# Substitutions in a nanobody against a Brucella UPF0262 protein

The binder covers a mostly helical surface of UPF0262 protein BR0251/BS1330_I0252 from Brucella suis biovar 1, where aromatic and aliphatic side chains lie among acidic residues and arginines. Every structure and outcome here is computed, and none has been measured.

Target sequence: MTADVPNARLVDVELDESIGRSTPDVEHERAVAIFDLIEENSFHPVGDQKGGPYRLKLSLMESRLIFSITRENGDAVATHILSLTPLRRVVRDYFMICESYYQAIRSATPSKIEAIDMGRRGLHNEGSQTLQARLKGKIEVDFDTARRLFTLVCVLHWRG

Starting nanobody: ELQLVESGGGLVQAGGSLTVSCAASGFTLSAYIMGWSRQAPGKERELVAAIFRDGSTSYADTVKGRFTISRDNAKNTLYLQMNSLKPEDTAMYYCAKLRSYLSDRPAYWGQGTQVTVSG

Predicted structure:
Amino acid sequence: MTADVPNARLVDVELDESIGRSTPDVEHERAVAIFDLIEENSFHPVGDQKGGPYRLKLSLMESRLIFSITRENGDAVATHILSLTPLRRVVRDYFMICESYYQAIRSATPSKIEAIDMGRRGLHNEGSQTLQARLKGKIEVDFDTARRLFTLVCVLHWRG
Amino acid sequence: ELQLVESGGGLVQAGGSLTVSCAASGFTLSAYIMGWSRQAPGKERELVAAIFRDGSTSYADTVKGRFTISRDNAKNTLYLQMNSLKPEDTAMYYCAKLRSYLSDRPAYWGQGTQVTVSG
């Protein structure tokens, strides 16, 4: 059991230049995902004894997401590379069901909206569980934090 | 603190008109899909109108042509103008912050305002 450290949470997320800028709609979704993550989270790089709060810089290189973690004062804490290959299918399926959900709202069909949203939540839970498992041994996150990180992973690959 | 406060409900005769409003605080309502849902006694909640970030709107078939959703971004307020009201429109009307496109956050609902259509 890992000893508790003070302030084991993220206070800032920066997207590296490697991710690049995108359309206003994509930038909006990125901003929402970052805000949701920062608002409340549990985030502890495994092996750090000093504690947070932490800053995260995300870089994207091919199918890999790079987590560059520093303390609030800028001191380096850890760098982790996460392969996104295990998430490719669930991310693609999530994009598809989000589009279906959006179109169901446009038609204002209550029974369709509920059914699609149930499937949307299921896919999101699957992706979040996969991501949390992939972070095990690198960064300790609770499931709600894993959910916010999974949304952020999705939004970084969304083309609009 | 995030809040949605509905107002403007009341008793109106069939064929009449009523506007309900929803004051939002703690977030910018134009950044989200916003909507109006209603729930009559013994029935499931029904989304009747939505307004998207780009200002486009959608309506349930049961209210199309009679209801108009709108927003005032400067006042951070959402509106539902209801015309040609029928007794079957009687319900508790809820303002809703629907999620952004990719967000997993659940919808947030206000406390509701009662609309009662007599006759």

Residues are numbered sequentially along each chain, without an antibody numbering scheme. Each variant is built on and compared with the working design, the best one so far.

## Y101R/D104L

Q: In which direction does Y101R/D104L push predicted binding?

A: Nowhere much, so the starting design stays. In CDR3, binder R101 trades tyrosine's hydrogen bonds to target E99 for a salt bridge and still lies against target C98, Y102 and W158. Binder L104 gives up aspartate's salt bridges to target R147 and R148 and rests against R120, R121 and H124. A gain may offset a loss, but the pair cannot show that.

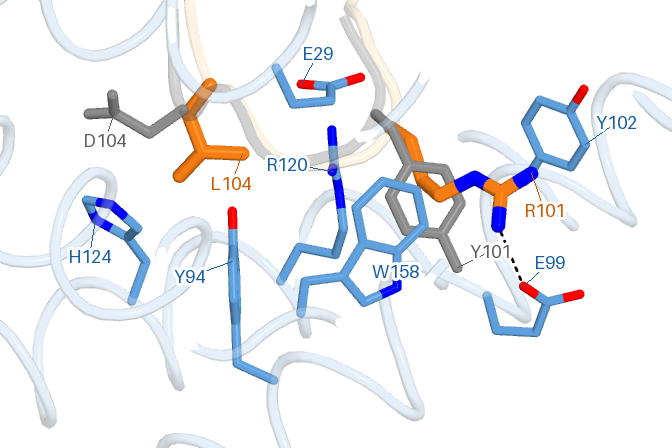
Y101R/D104L near target E99, Y102, R120 and H124, with old side chains gray, new ones orange and target residues blue. In every panel, a dashed line is a polar contact in that particular model; the description keeps to bonds found in a majority of the models.

## R99P

Q: Is R99P tolerated without loss of modelled affinity?

A: Yes, modelled affinity even improves, and P99 is carried forward. The CDR3 arginine forms a salt bridge with target D117 but also sits near the positive R120. Proline keeps only the contact with target Y101, while binder L98 gains one with target I105. Relief of charge repulsion, or a stiffer loop, may outweigh the lost bridge.

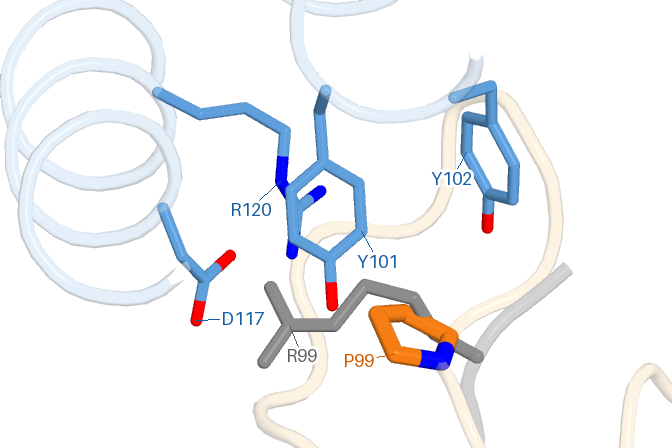
R99P with target Y101, Y102, D117 and R120.

## Y101Q

Q: Is the Y101Q variant expected to bind worse?

A: No, about equally, and tyrosine stays. Glutamine preserves the backbone hydrogen bond to target E29, a hydrogen bond to E99 and packing against C98, Y102 and W158. An aromatic ring therefore seems dispensable here.

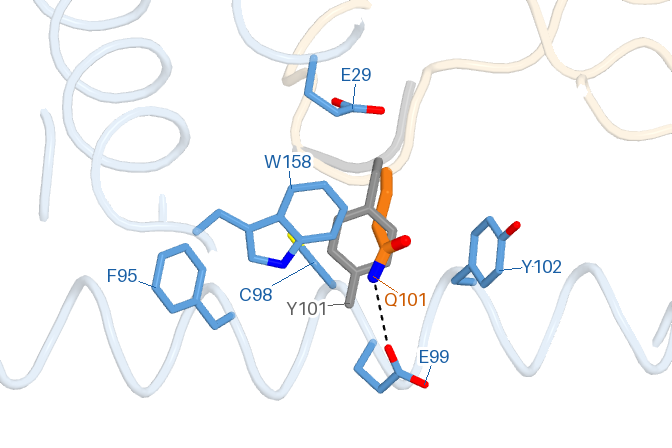
Y101Q with target E29, C98, E99, Y102 and W158.

## Y101R

Q: True or false: Y101R alone is predicted to favor binding.

A: True, slightly, and R101 joins the working design. A salt bridge replaces the hydrogen bonds to target E99. Arginine's long chain still meets target Y102 and W158, though no longer C98. Pairing with the acid plausibly supplies the small gain.

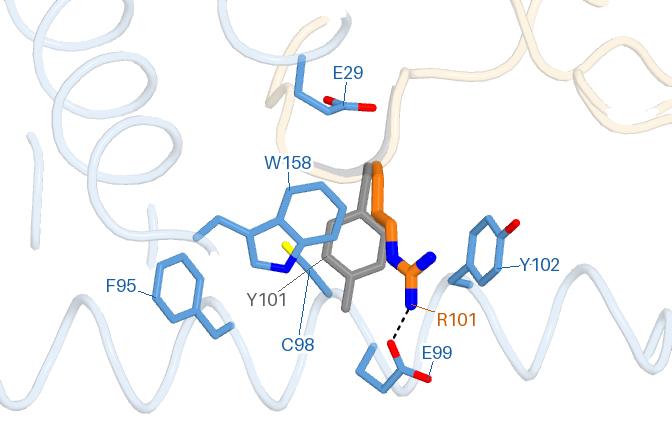
Y101R with target C98, E99, Y102 and W158.

## R101F

Q: Does R101F favor or disfavor computed binding?

A: Neither, it seems, so arginine remains. Phenylalanine loses the salt bridge but lies against target C98 and E99 as well as Y102 and W158. Broader packing appears to make up for the charge pair.

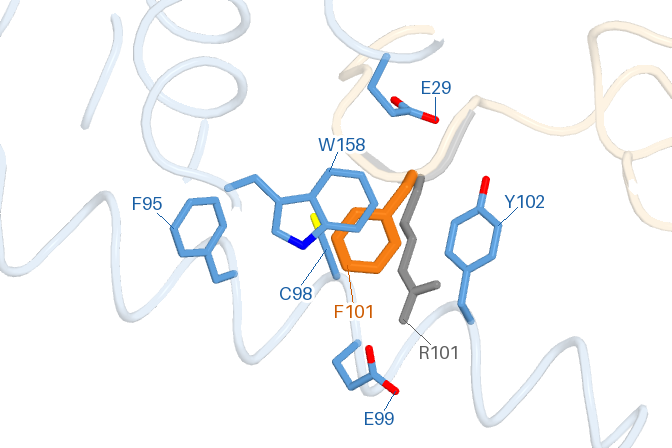
R101F with target C98, E99, Y102 and W158.

## I33V/R101F

Q: In which direction does I33V/R101F move predicted binding?

A: Slightly upward, and both substitutions are kept. In CDR1, the smaller V33 touches target Y102 as isoleucine does, while binder F101 again exchanges the salt bridge for packing. Since R101F alone is neutral, valine or the combination probably accounts for the gain, though the contacts do not show how.

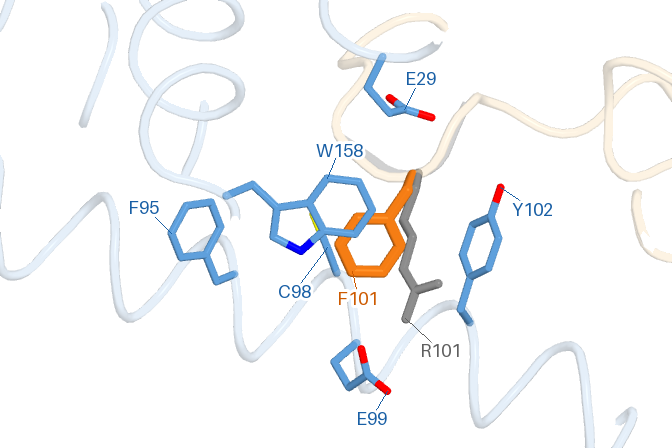
The R101F substitution of this pair, with target C98, E99, Y102 and W158.

## V33Y/Y59T

Q: Is V33Y/Y59T tolerated without loss of predicted affinity?

A: No, predicted affinity falls, and neither is kept. Binder Y33 still contacts target Y102. In CDR2, Y59 only grazes target S107 and A108, and threonine grazes A108 alone. Tyrosine may be too bulky at binder position 33, but the contacts reveal no clear cause, and either substitution could be responsible.

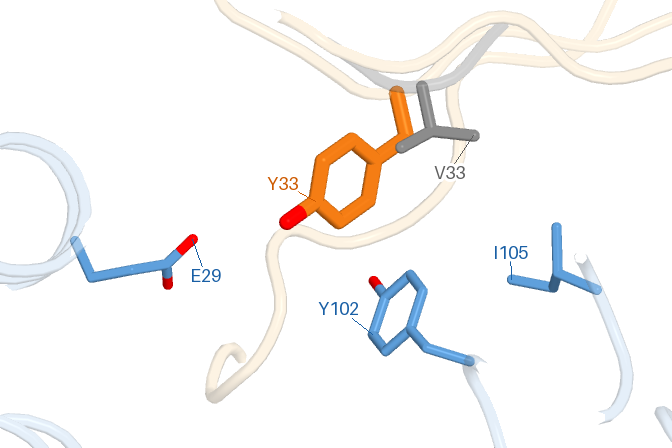
The V33Y substitution of this pair, with target E29, Y102 and I105.

## A31D

Q: Is the A31D variant expected to bind worse?

A: No, about the same, and alanine stays. This CDR1 alanine scarcely reaches target H28, whereas aspartate rests against it and makes a backbone hydrogen bond. Extra contact at this spot seems to add little.

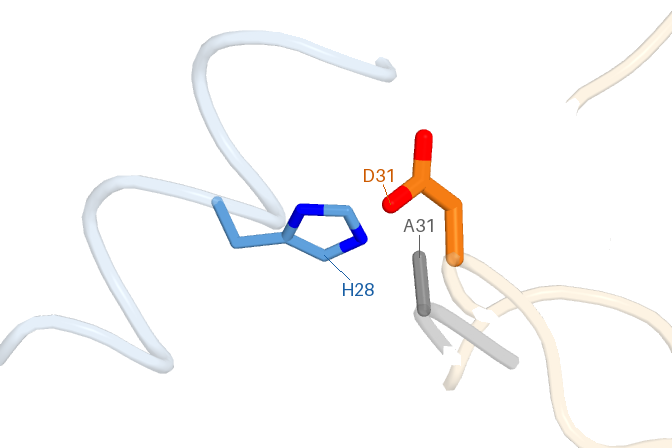
A31D beside target H28.

## F101P

Q: True or false: F101P would favor binding in the model.

A: False; modelled binding is far worse, and F101 stays. Proline touches target E29 and W158 but loses C98, E99 and Y102. The backbone hydrogen bonds from binder residues 101 and 102 to target E29 both disappear. Proline lacks an amide hydrogen and restricts the backbone, which likely explains why it fails where tyrosine, glutamine, arginine and phenylalanine all fit.

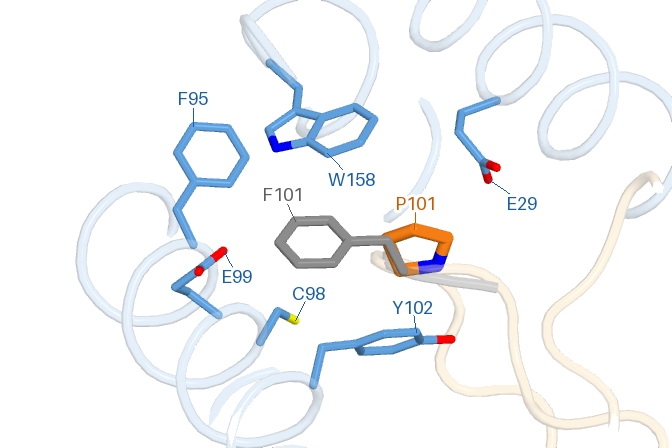
F101P with target E29, C98, E99, Y102 and W158.

## Y59N/L102I

Q: Does Y59N/L102I favor or disfavor predicted binding?

A: It disfavors it, and the pair is dropped. Binder residue 59 remains in faint contact with target S107 and A108. Binder L102, in CDR3, sits in a hydrophobic pocket of target Y94, F95, C98, C154, V155 and W158. Isoleucine keeps the backbone hydrogen bonds and adds packing against E29, but loses C98 and W158. Branching nearer the backbone may fit the pocket less well, although no variant isolates that effect.

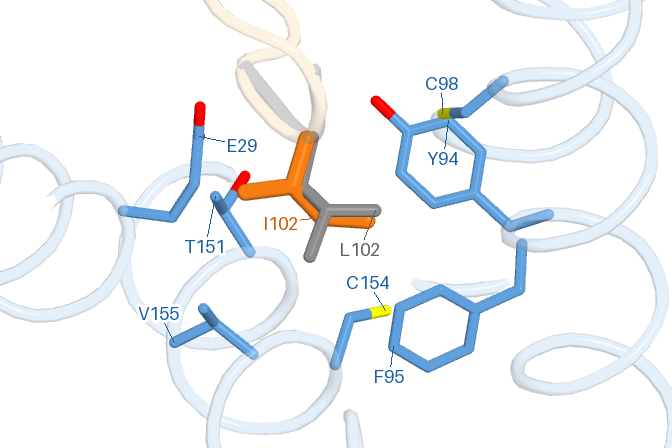
The L102I substitution of this pair, with target Y94, F95, C98, C154 and V155.

## F52E

Q: Which way does F52E push computed binding?

A: Sharply downward, so F52 stays. This CDR2 ring lies against target I105 and R106. Glutamate forms a salt bridge with R106 but gives up that packing, and the binder's framework residues also lose contacts, E46 with target P110 and L47 with I105 and I113. The patch appears to need nonpolar cover more than a complementary charge.

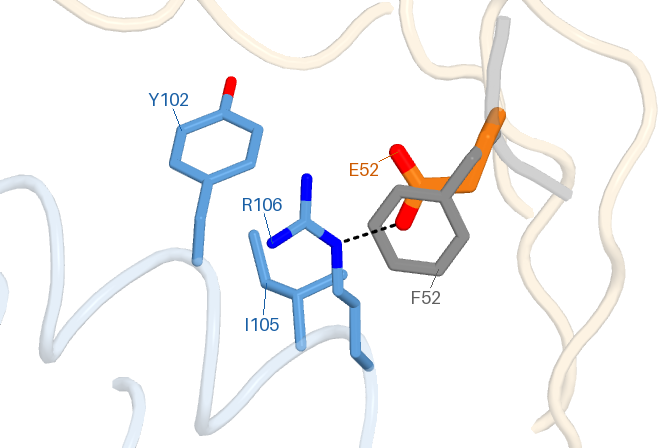
F52E with target Y102, I105 and R106.

## S58G

Q: Is S58G tolerated without loss of modelled affinity?

A: Yes, with a slight predicted gain, and G58 is adopted. The CDR2 serine hydrogen-bonds to the target backbone at I105 and R106, whereas glycine merely brushes R106. Binder L47 gains contact with target A108, and binder P99 loses target Y101. Removing the side chain may let the neighboring framework settle closer, but the contacts leave the cause uncertain.

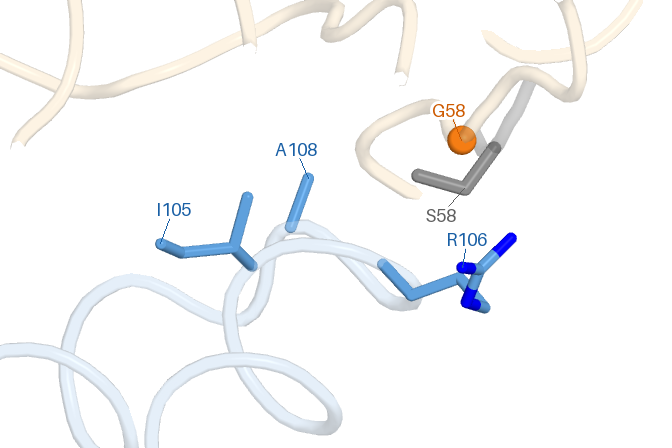
S58G with target I105, R106 and A108.

## F101L

Q: Is the F101L variant predicted to bind worse?

A: No, about equally, and phenylalanine is retained. Leucine keeps the backbone hydrogen bonds to target E29 and Y102 and the packing against C98, Y102 and W158, though not E99. Again, the backbone seems to matter more here than the exact side chain.

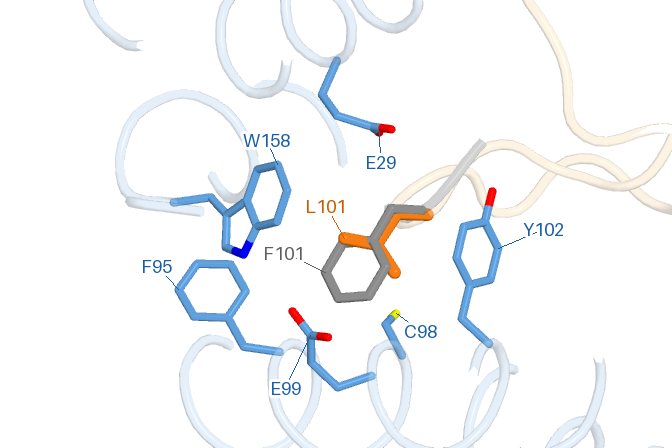
F101L with target E29, C98, E99, Y102 and W158.

## Y59M

Q: True or false: Y59M is expected to favor binding.

A: True, by a small margin, and M59 enters the working design. Methionine, like tyrosine, only skims target R106, S107 and A108. It is slimmer and more flexible, but no change in contacts explains the improvement.

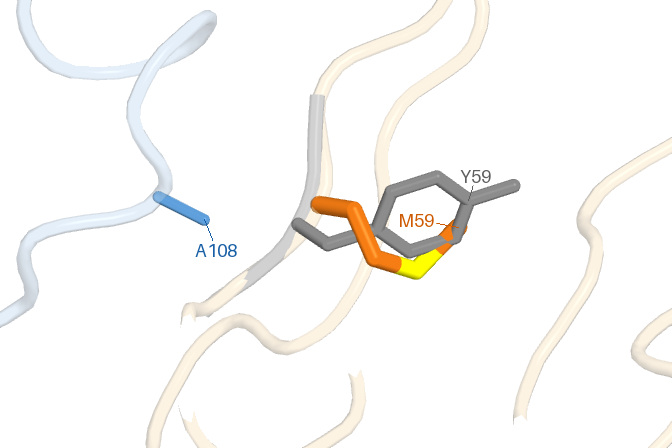
Y59M beside target A108.

## S103Y

Q: Does S103Y favor or disfavor predicted binding?

A: It strongly disfavors it, and serine stays. The CDR3 tyrosine keeps the backbone hydrogen bond to target R120 and adds packing and a hydrogen bond with D36. However, binder F101 and L102 both lose their backbone hydrogen bonds to target E29, and binder L47 loses target A108. The large ring probably displaces the loop, costing more than its own contacts repay.

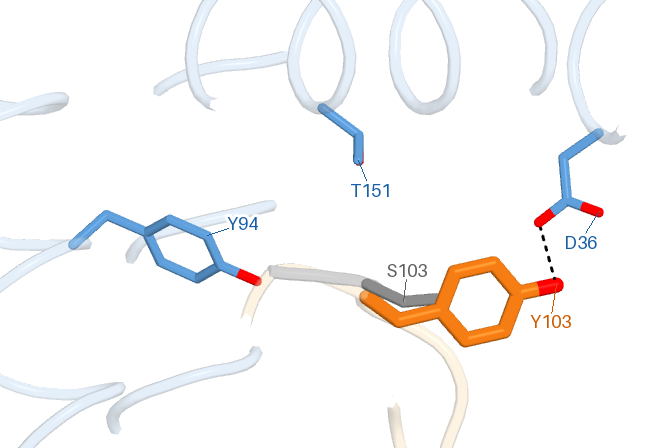
S103Y with target D36, Y94 and T151.

## The resulting design

The best design overall carries I33V/S58G/Y59M/R99P/Y101F and is predicted to bind far better than the start, with a confidently modelled interface.

Final sequence: ELQLVESGGGLVQAGGSLTVSCAASGFTLSAYVMGWSRQAPGKERELVAAIFRDGSTGMADTVKGRFTISRDNAKNTLYLQMNSLKPEDTAMYYCAKLPSFLSDRPAYWGQGTQVTVSG

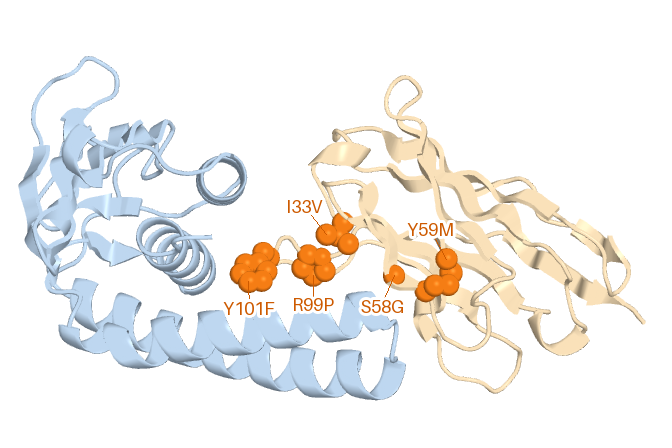
The final complex, with the target pale blue, the binder pale orange and side chains that differ from the start as orange spheres.

## What this target wants from a binder

The predictions favor a CDR3 whose backbone at positions 101 and 102 hydrogen-bonds to target E29, with leucine at 102 filling the pocket around target F95, V155 and W158. Binder position 101 accepts aromatic, aliphatic or long polar side chains that reach target Y102 and W158. Proline suits binder position 99, and the small serine suits 103. In the final model, binder D104 pairs with target R147 and R148, and binder R105 with target D36 and E39, though neither is tested alone.

Outside CDR3, the predictions favor phenylalanine at binder position 52, covering target I105 together with framework L47. Glycine at 58 and methionine at 59 help slightly, as does valine at 33 in combination with F101.

They disfavor proline at binder position 101, a bulky ring at 103 and an acid at 52 most strongly, followed by the pairs V33Y/Y59T and Y59N/L102I. In these models, a new salt bridge or hydrogen bond does not compensate for losing the nonpolar packing on target I105 or both backbone bonds to target E29.